A minibinder against a toprim domain-containing protein

The starting design is a 63-residue minibinder that lays one of its strands alongside a strand of the target, a toprim domain-containing protein from Pseudomonadota.

Target: MSGVTQAEPGRILIAEGFATGVSLHEWFKQPCIVAFNAGNLEPVAKRIRALYPNHELIICGDNDESGAGQKAARAAALAVGGRYLLPPIVRTDFNDTINAWHDAANTEVAV

Starting design: SVEAFLRSYGIEVLRADDRVIVDPDGNRIRRYRVRYRGRRYDLLVLSDKNGNVLANVTRSPHQ

In silico complex, binder last:
């Protein structure tokens, strides 16, 4: 019997844009890493994975009509064994949709 | 500069900490207090020698 709570890996949020990052921070009450642009998402995610090998990494691209941010977030999540957020989840009450996070290994990004 | 970079994203720098940390890879780490869309945040900003930037964002405790 363990009297100590099982060590659950922490969660780290990584966002493309600053606006997305502050929204995630306000909803989750957790620090959020901001990469500032889509091209920097994967390099940043790799840097964070190297520092926190066992953490749950959740990556969110900016919500845009082209889908470029979501595609970049999925690619970054695949590279680091993390998850990514879909645009509708970012627009809604995040607590009600936490189970909608996608395992990047099992989900294709719509283009 | 980091301050100009942040301003280009609409982030107003209110204060930059006097301390700058250089990590083993040569990255520069500095804390900033900023205002964004009427709210204050503390940023821990990492910049590398190639000009790439990332920030760890939290709500400022002095709100």
């Amino acid at each position: 019997m363990s009297g100590v709570t099982q060590a659950e890996p922490g969660r780290i949020l990584i966002a493309e844009g600053f606006a997305t990052g502050v929204s995630l921070h306000e909803w989750f009450k957790q620090p959020c890493i901001v990469a500032f642009n889509a091209g920097n998402l994967e390099p940043v995610a790799k840097r964070i994975r190297a520092l926190y090998p066992n953490h749950e990494l959740i990556i969110c691209g900016d919500n845009d009509e082209s889908g470029a941010g979501q595609k970049a977030a999925r690619a970054a999540a695949l590279a680091v064994g993390g998850r990514y957020l879909l645009p509708p989840i970012v627009r809604t009450d995040f607590n009600d949709t936490i189970n909608a996070w996608h395992d990047a290994a099992n989900t294709e990004v719509a283009v | 500069s980091v301050e100009a970079f942040l301003r280009s994203y609409g982030i107003e720098v209110l204060r930059a900490d006097d301390r700058v940390i250089v990590d083993p890879d040569g990255n520069r780490i500095r804390r900033y207090r900023v205002r964004y869309r009427g709210r204050r945040y503390d940023l821990l900003v990492l910049s590398d020698k190639n000009g790439n930037v990332l920030a760890n964002v939290t709500r400022s405790p002095h709100q």

The binder's fifth strand pairs with the target through backbone hydrogen bonds, Ala55 to target Val34 and Val57 to target Cys32. Its first helix gathers Phe5, Leu6 and Tyr9 around target Phe36, while Ile11, Tyr36, Leu43 and Val57 surround target Phe18. Binder Arg39, Tyr41 and Arg59 make polar contacts with target Glu26, on a helix.

All structures here are computed, and every effect comes from comparing predicted interfaces, with nothing measured. Each step makes a mutation in the best design so far, called the parent.

1. Arginine 59 to methionine. The binder's arginine forms a salt bridge with target Glu26 and a backbone hydrogen bond to target His25. The mutant underperforms the parent in silico by a wide margin. It cannot be placed reliably on the target; methionine is long but uncharged, so the missing salt bridge is a likely cause.

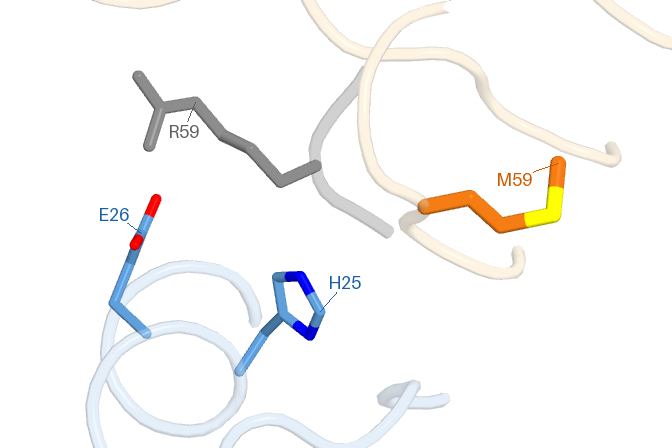
Arginine 59 to methionine, overlaid on the parent's pose near target His25 and Glu26, with the old side chain gray, the new one orange and target residues blue. The close-ups each come from a single predicted structure, whose polar contacts are dashed; the discussion ignores those that don't recur across predictions.

2. Alanine 55 to serine. This alanine sits in the binder's pairing strand, bonded backbone to backbone with target Val34 and touching target Phe36. In silico, serine underperforms badly, and no dependable binding geometry emerges. The added hydroxyl is small, but it may be costly to bury in such nonpolar surroundings.

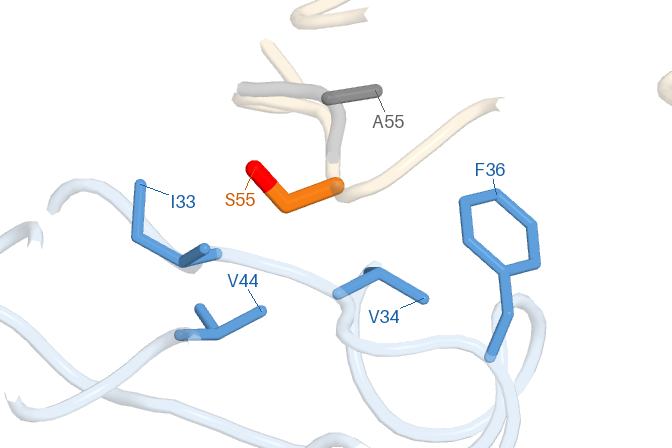
Alanine 55 to serine, with target Ile33, Val34, Phe36 and Val44.

3. Valine 57 to alanine. Further along the same strand, the valine rests against target Phe18 and pairs with the backbone of target Cys32. The result is a design that greatly underperforms in silico, its placement uncertain. Alanine could still make the backbone bond, which points to lost hydrophobic bulk and perhaps its weaker preference for strands.

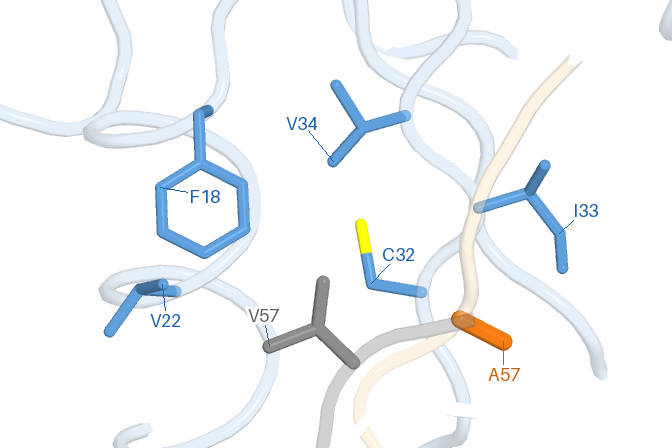
Valine 57 to alanine, with target Phe18, Val22, Cys32, Ile33 and Val34.

4. Tyrosine 41 to valine. From the binder's fourth strand, the tyrosine lies against target Val22 and hydrogen-bonds to target Glu26. Valine underperforms heavily in silico, leaving no trustworthy model of the complex. It suits a strand well, but has no hydroxyl and probably too little reach to replace the ring.

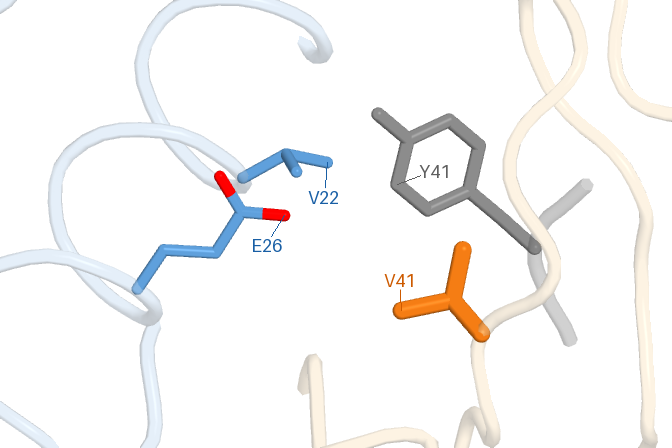
Tyrosine 41 to valine, with target Val22 and Glu26.

5. Tyrosine 41 to glutamate. The same contacts with target Val22 and Glu26 are at stake. This mutation also underperforms by a large amount in silico, with no settled pose. Like valine, glutamate gives up the ring and the hydrogen-bond donor, and its negative charge may also repel Glu26.

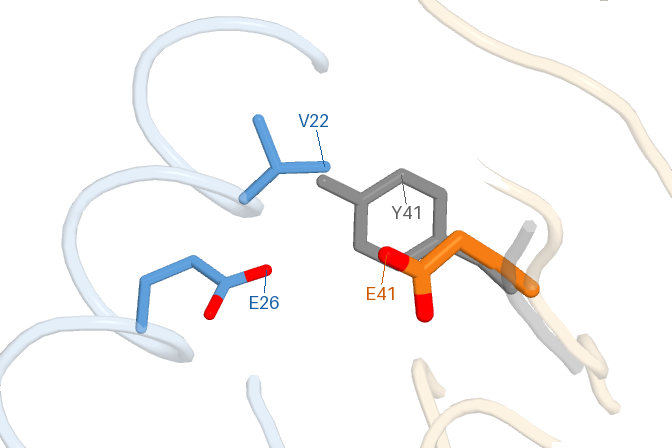
Tyrosine 41 to glutamate, overlaid on the parent's pose, with target Val22 and Glu26.

6. Alanine 55 to aspartate. The alanine's methyl group lies by target Phe36, next to the backbone pairing with target Val34. The parent far outperforms this mutant in silico. The prediction finds no convincing fit, plausibly because burying a charge is even harder than burying a hydroxyl, and aspartate is a poor strand former.

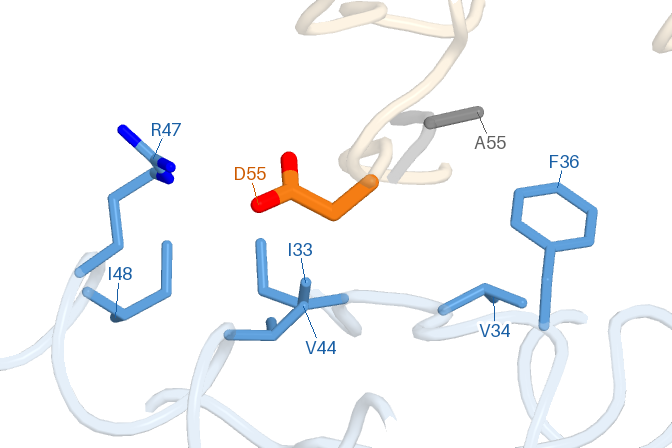
Alanine 55 to aspartate, with target Ile33, Val34, Phe36, Val44, Arg47 and Ile48.

7. Phenylalanine 5 to tryptophan. In the binder's first helix, this ring leans on target Phe36. Tryptophan underperforms sharply in silico. It still touches Phe36, so the contacts do not explain the drop; the larger ring may fit less well among its neighbours.

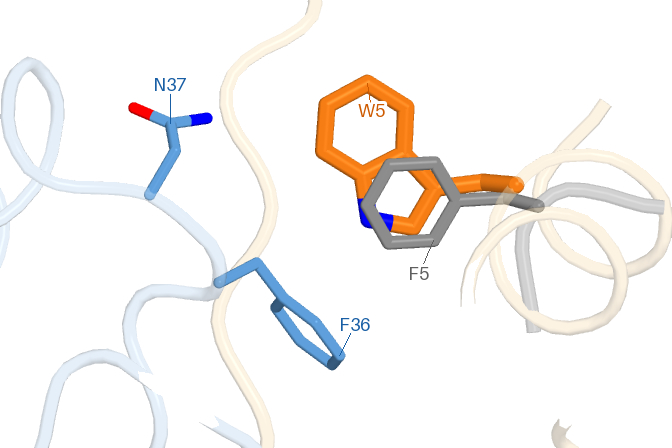
Phenylalanine 5 to tryptophan, with target Phe36 and Asn37.

8. Valine 57 to tyrosine. The valine provides side-chain contact with target Phe18 and a backbone bond to target Cys32. In silico the mutant underperforms severely, and where it would sit is unclear. With alanine apparently too small, tyrosine may be too large and rigid to lie between the binder's sheet and the target.

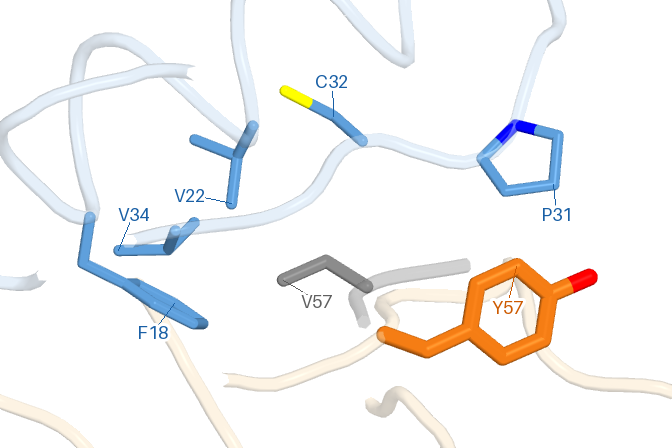
Valine 57 to tyrosine, overlaid on the parent's pose, with target Phe18, Val22, Pro31, Cys32 and Val34.

9. Alanine 55 to tyrosine. Here again the mutation falls on the residue that pairs with target Val34 and touches target Phe36. Tyrosine underperforms by a long way in silico and yields no credible docked structure. All three replacements are larger and more polar than alanine, suggesting a tight, nonpolar space where extra atoms hinder strand pairing.

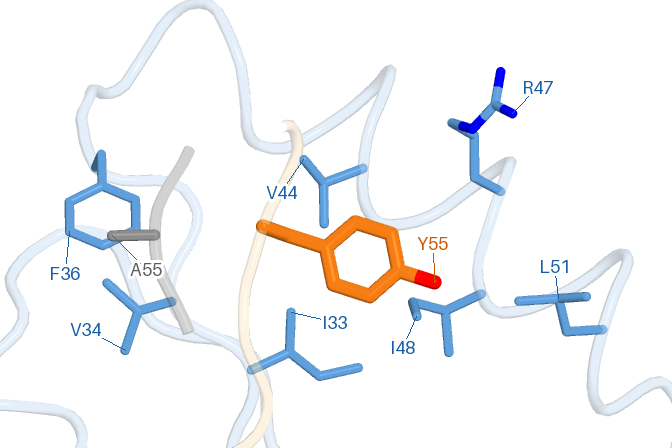
Alanine 55 to tyrosine, with target Ile33, Val34, Phe36, Val44, Arg47, Ile48 and Leu51.

10. Phenylalanine 5 to tyrosine. The mutation adds a hydroxyl to the binder ring that meets target Phe36. This design underperforms the parent greatly in silico. As with tryptophan, the Phe36 contact survives and gives no explanation. Both replacements add size and a polar group, either of which might be unwelcome.

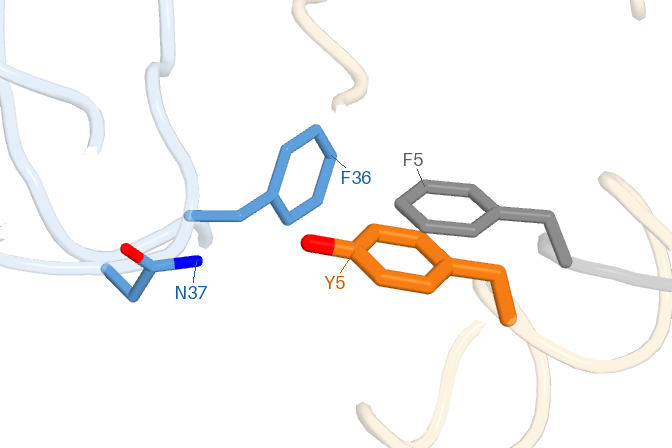
Phenylalanine 5 to tyrosine, with target Phe36 and Asn37.

11. Valine 57 to leucine. The valine touches target Phe18 while its backbone pairs with target Cys32. Leucine outperforms it in silico, and this design becomes the parent. Both contacts remain, and the side chain now also reaches target Val22, His25 and Val34, while binder Arg59 settles against His25. One extra carbon seems to fill the space between the target's helix and strand, without tyrosine's bulk.

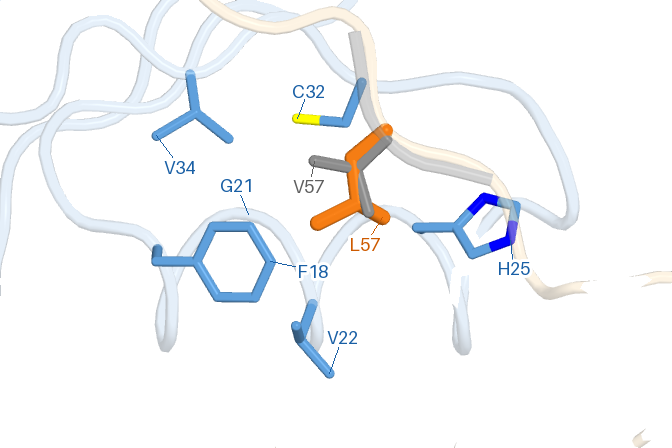
Valine 57 to leucine, with target Phe18, Gly21, Val22, His25, Cys32 and Val34.

12. Alanine 55 to serine, now in the Leu57 parent. The alanine still pairs with target Val34 and contacts target Phe36. Once more serine underperforms drastically in silico, with no reliable placement. Fuller packing two residues away does not rescue it, which suggests the problem is local to position 55.

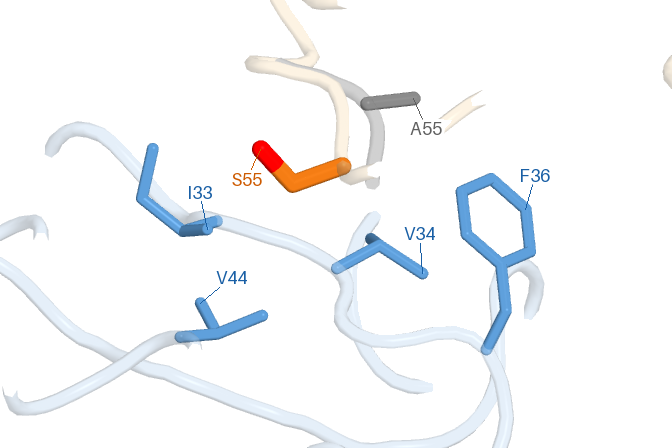
Alanine 55 to serine, with target Ile33, Val34, Phe36 and Val44.

13. Threonine 58 to isoleucine. In the parent, this residue of the pairing strand touches target His25 and Pro31. The mutant underperforms heavily in silico. The binder shifts, and Ile58 takes over position 57's role, pairing with target Cys32 and contacting Phe18, Gly21, Val22, His25 and Val34. Binder Asn56 now pairs with target Val34, Leu54 replaces Val53 in bonding to target Asn40, and Leu6 leaves target Phe36. The strand appears to slip by one residue, perhaps because isoleucine competes for the hydrophobic pocket.

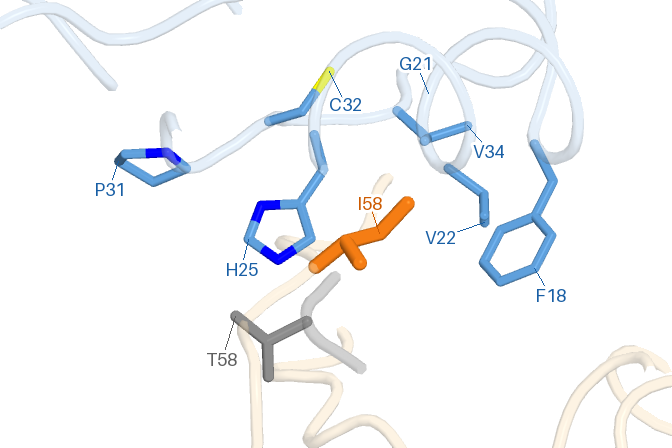
Threonine 58 to isoleucine, with target Phe18, Gly21, Val22, His25, Pro31, Cys32 and Val34.

14. Leucine 43 to tryptophan. The leucine extends from the binder's fourth strand to target Phe18. In silico, tryptophan underperforms by a large margin, and the complex is left poorly defined. Several binder side chains already surround Phe18, so there is probably no room for a double ring.

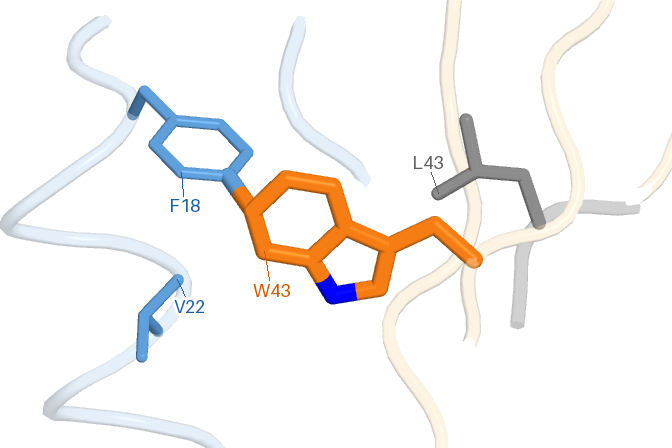
Leucine 43 to tryptophan, with target Phe18 and Val22.

15. Asparagine 56 to alanine. The asparagine lies between the two binder residues that pair with the target strand, and touches target Ile33. Alanine underperforms steeply in silico. The pose moves: Ala56 assumes Ala55's contacts with target Val34 and Phe36, Ala55 meets target Val44, and Leu57 meets target Pro31. Binder Leu6 loses target Phe36, and Tyr36 loses target Val22. This resembles the slip in step 13, perhaps because a second alanine offers another way to align the strand.

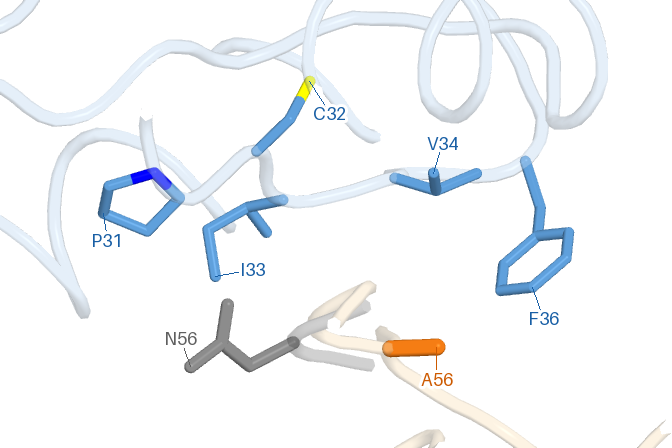
Asparagine 56 to alanine, with target Pro31, Cys32, Ile33, Val34 and Phe36.

16. Tyrosine 36 to serine. This binder tyrosine, in the third strand, covers target Phe18, Ala19 and Val22. The parent outperforms the mutant by far in silico. Serine keeps only the Phe18 contact, and binder Tyr41 gains contact with Phe18 but loses its hydrogen bond to target Glu26. The large ring probably both covers the target helix and holds its neighbour in position.

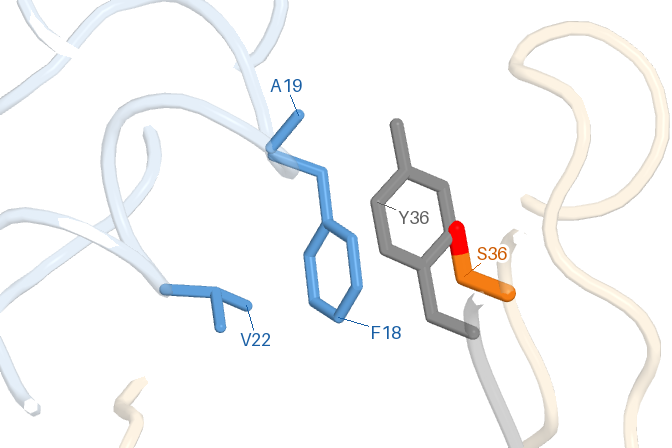
Tyrosine 36 to serine, with target Phe18, Ala19 and Val22.

17. Threonine 58 to histidine. The binder's threonine sits against target His25 and Pro31. Histidine outperforms it in silico, so the new parent carries both Leu57 and His58. His58 touches only Pro31, and the contacts do not account for the gain. Possibly a polar ring suits the proline surface while being less drawn than isoleucine to the neighbouring pocket.

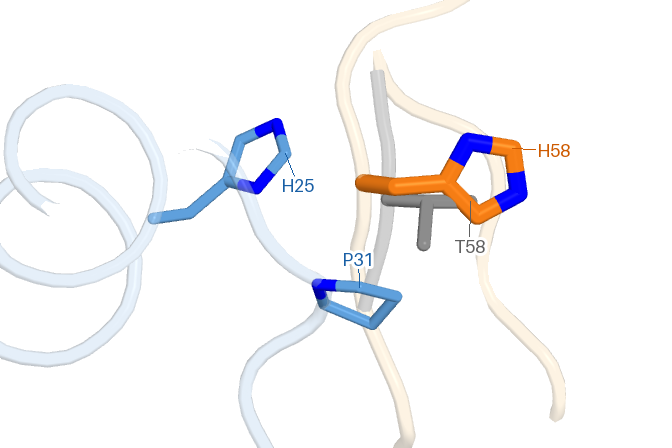
Threonine 58 to histidine, with target His25 and Pro31.

18. Arginine 59 to tyrosine. The arginine rests on target His25, bonds to it through the backbone, and forms the salt bridge with target Glu26. With tyrosine the design underperforms greatly in silico and has no well-supported pose. Neither this ring nor methionine's flexible chain stands in for arginine, consistent with a need for positive charge.

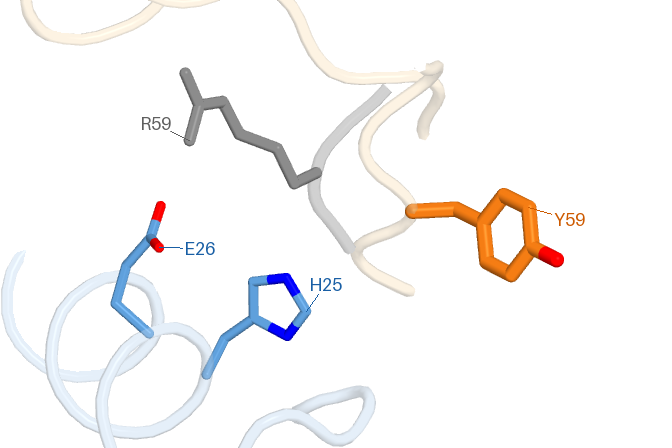
Arginine 59 to tyrosine, overlaid on the parent's pose, with target His25 and Glu26.

19. Leucine 57 to valine. In this parent the leucine contacts target Phe18, Gly21, Val22 and His25 and pairs with Cys32. Restoring the starting residue gives a design that underperforms by a wide margin in silico. Valine retains Phe18, Val22 and the backbone bond but misses Gly21 and His25, and binder His58 leaves target Pro31. Small gains elsewhere do not compensate, supporting the idea that leucine's reach matters.

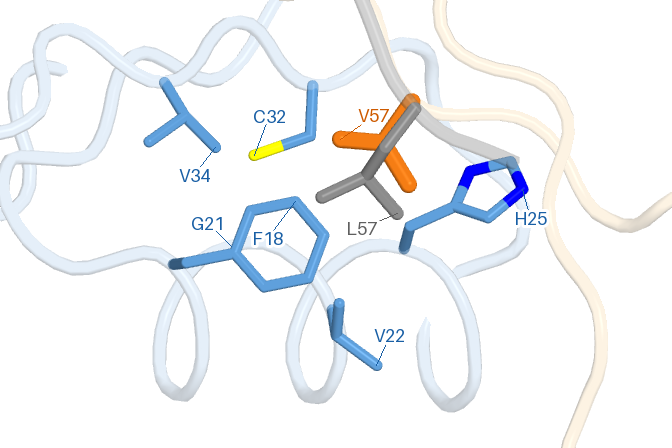
Leucine 57 to valine, with target Phe18, Gly21, Val22, His25, Cys32 and Val34.

The best design overall comes from step 17 and carries two mutations, valine 57 to leucine and threonine 58 to histidine. It outperforms the starting design in silico, and its interface is predicted with confidence.

Final design: SVEAFLRSYGIEVLRADDRVIVDPDGNRIRRYRVRYRGRRYDLLVLSDKNGNVLANLHRSPHQ

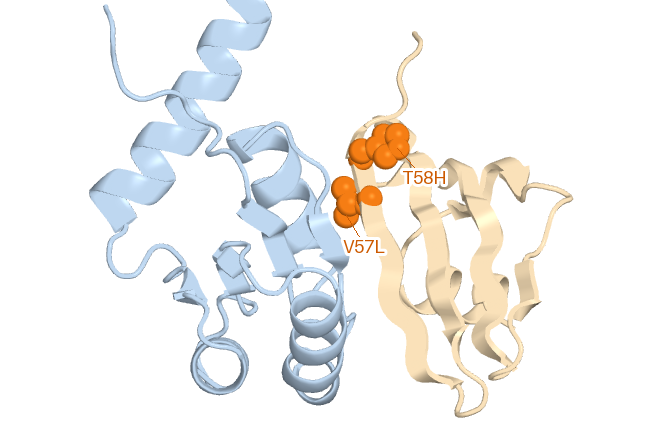
The whole final complex, target pale blue and binder pale orange, with side chains that differ from the start as orange spheres.

For this target, the predictions favor a binder strand paired with target Cys32 and Val34 in one particular alignment. Binder position 55 does best with alanine, and larger, more polar residues are to be avoided there. Position 57 favors a medium-sized aliphatic side chain, with leucine preferred to valine, alanine or tyrosine. Between and beside them, the polar Asn56 and His58 are favored; alanine at 56 or isoleucine at 58 lets the modelled strand slip, however good the new contacts look.

Around the strand, the predictions favor close hydrophobic cover for the target's two exposed phenylalanines. Binder Phe5 suits target Phe36 better than tyrosine or tryptophan does. Target Phe18 and its helix call for a large ring at binder position 36 and leucine, rather than tryptophan, at 43. At target Glu26, the favored partners are binder Tyr41, with its ring and hydroxyl, and the positively charged Arg59, and removing either is predicted to cost a great deal. Binder Leu6, Tyr9, Ile11, Arg39, Val53 and Leu54 also contact the target, but their preferences remain untested.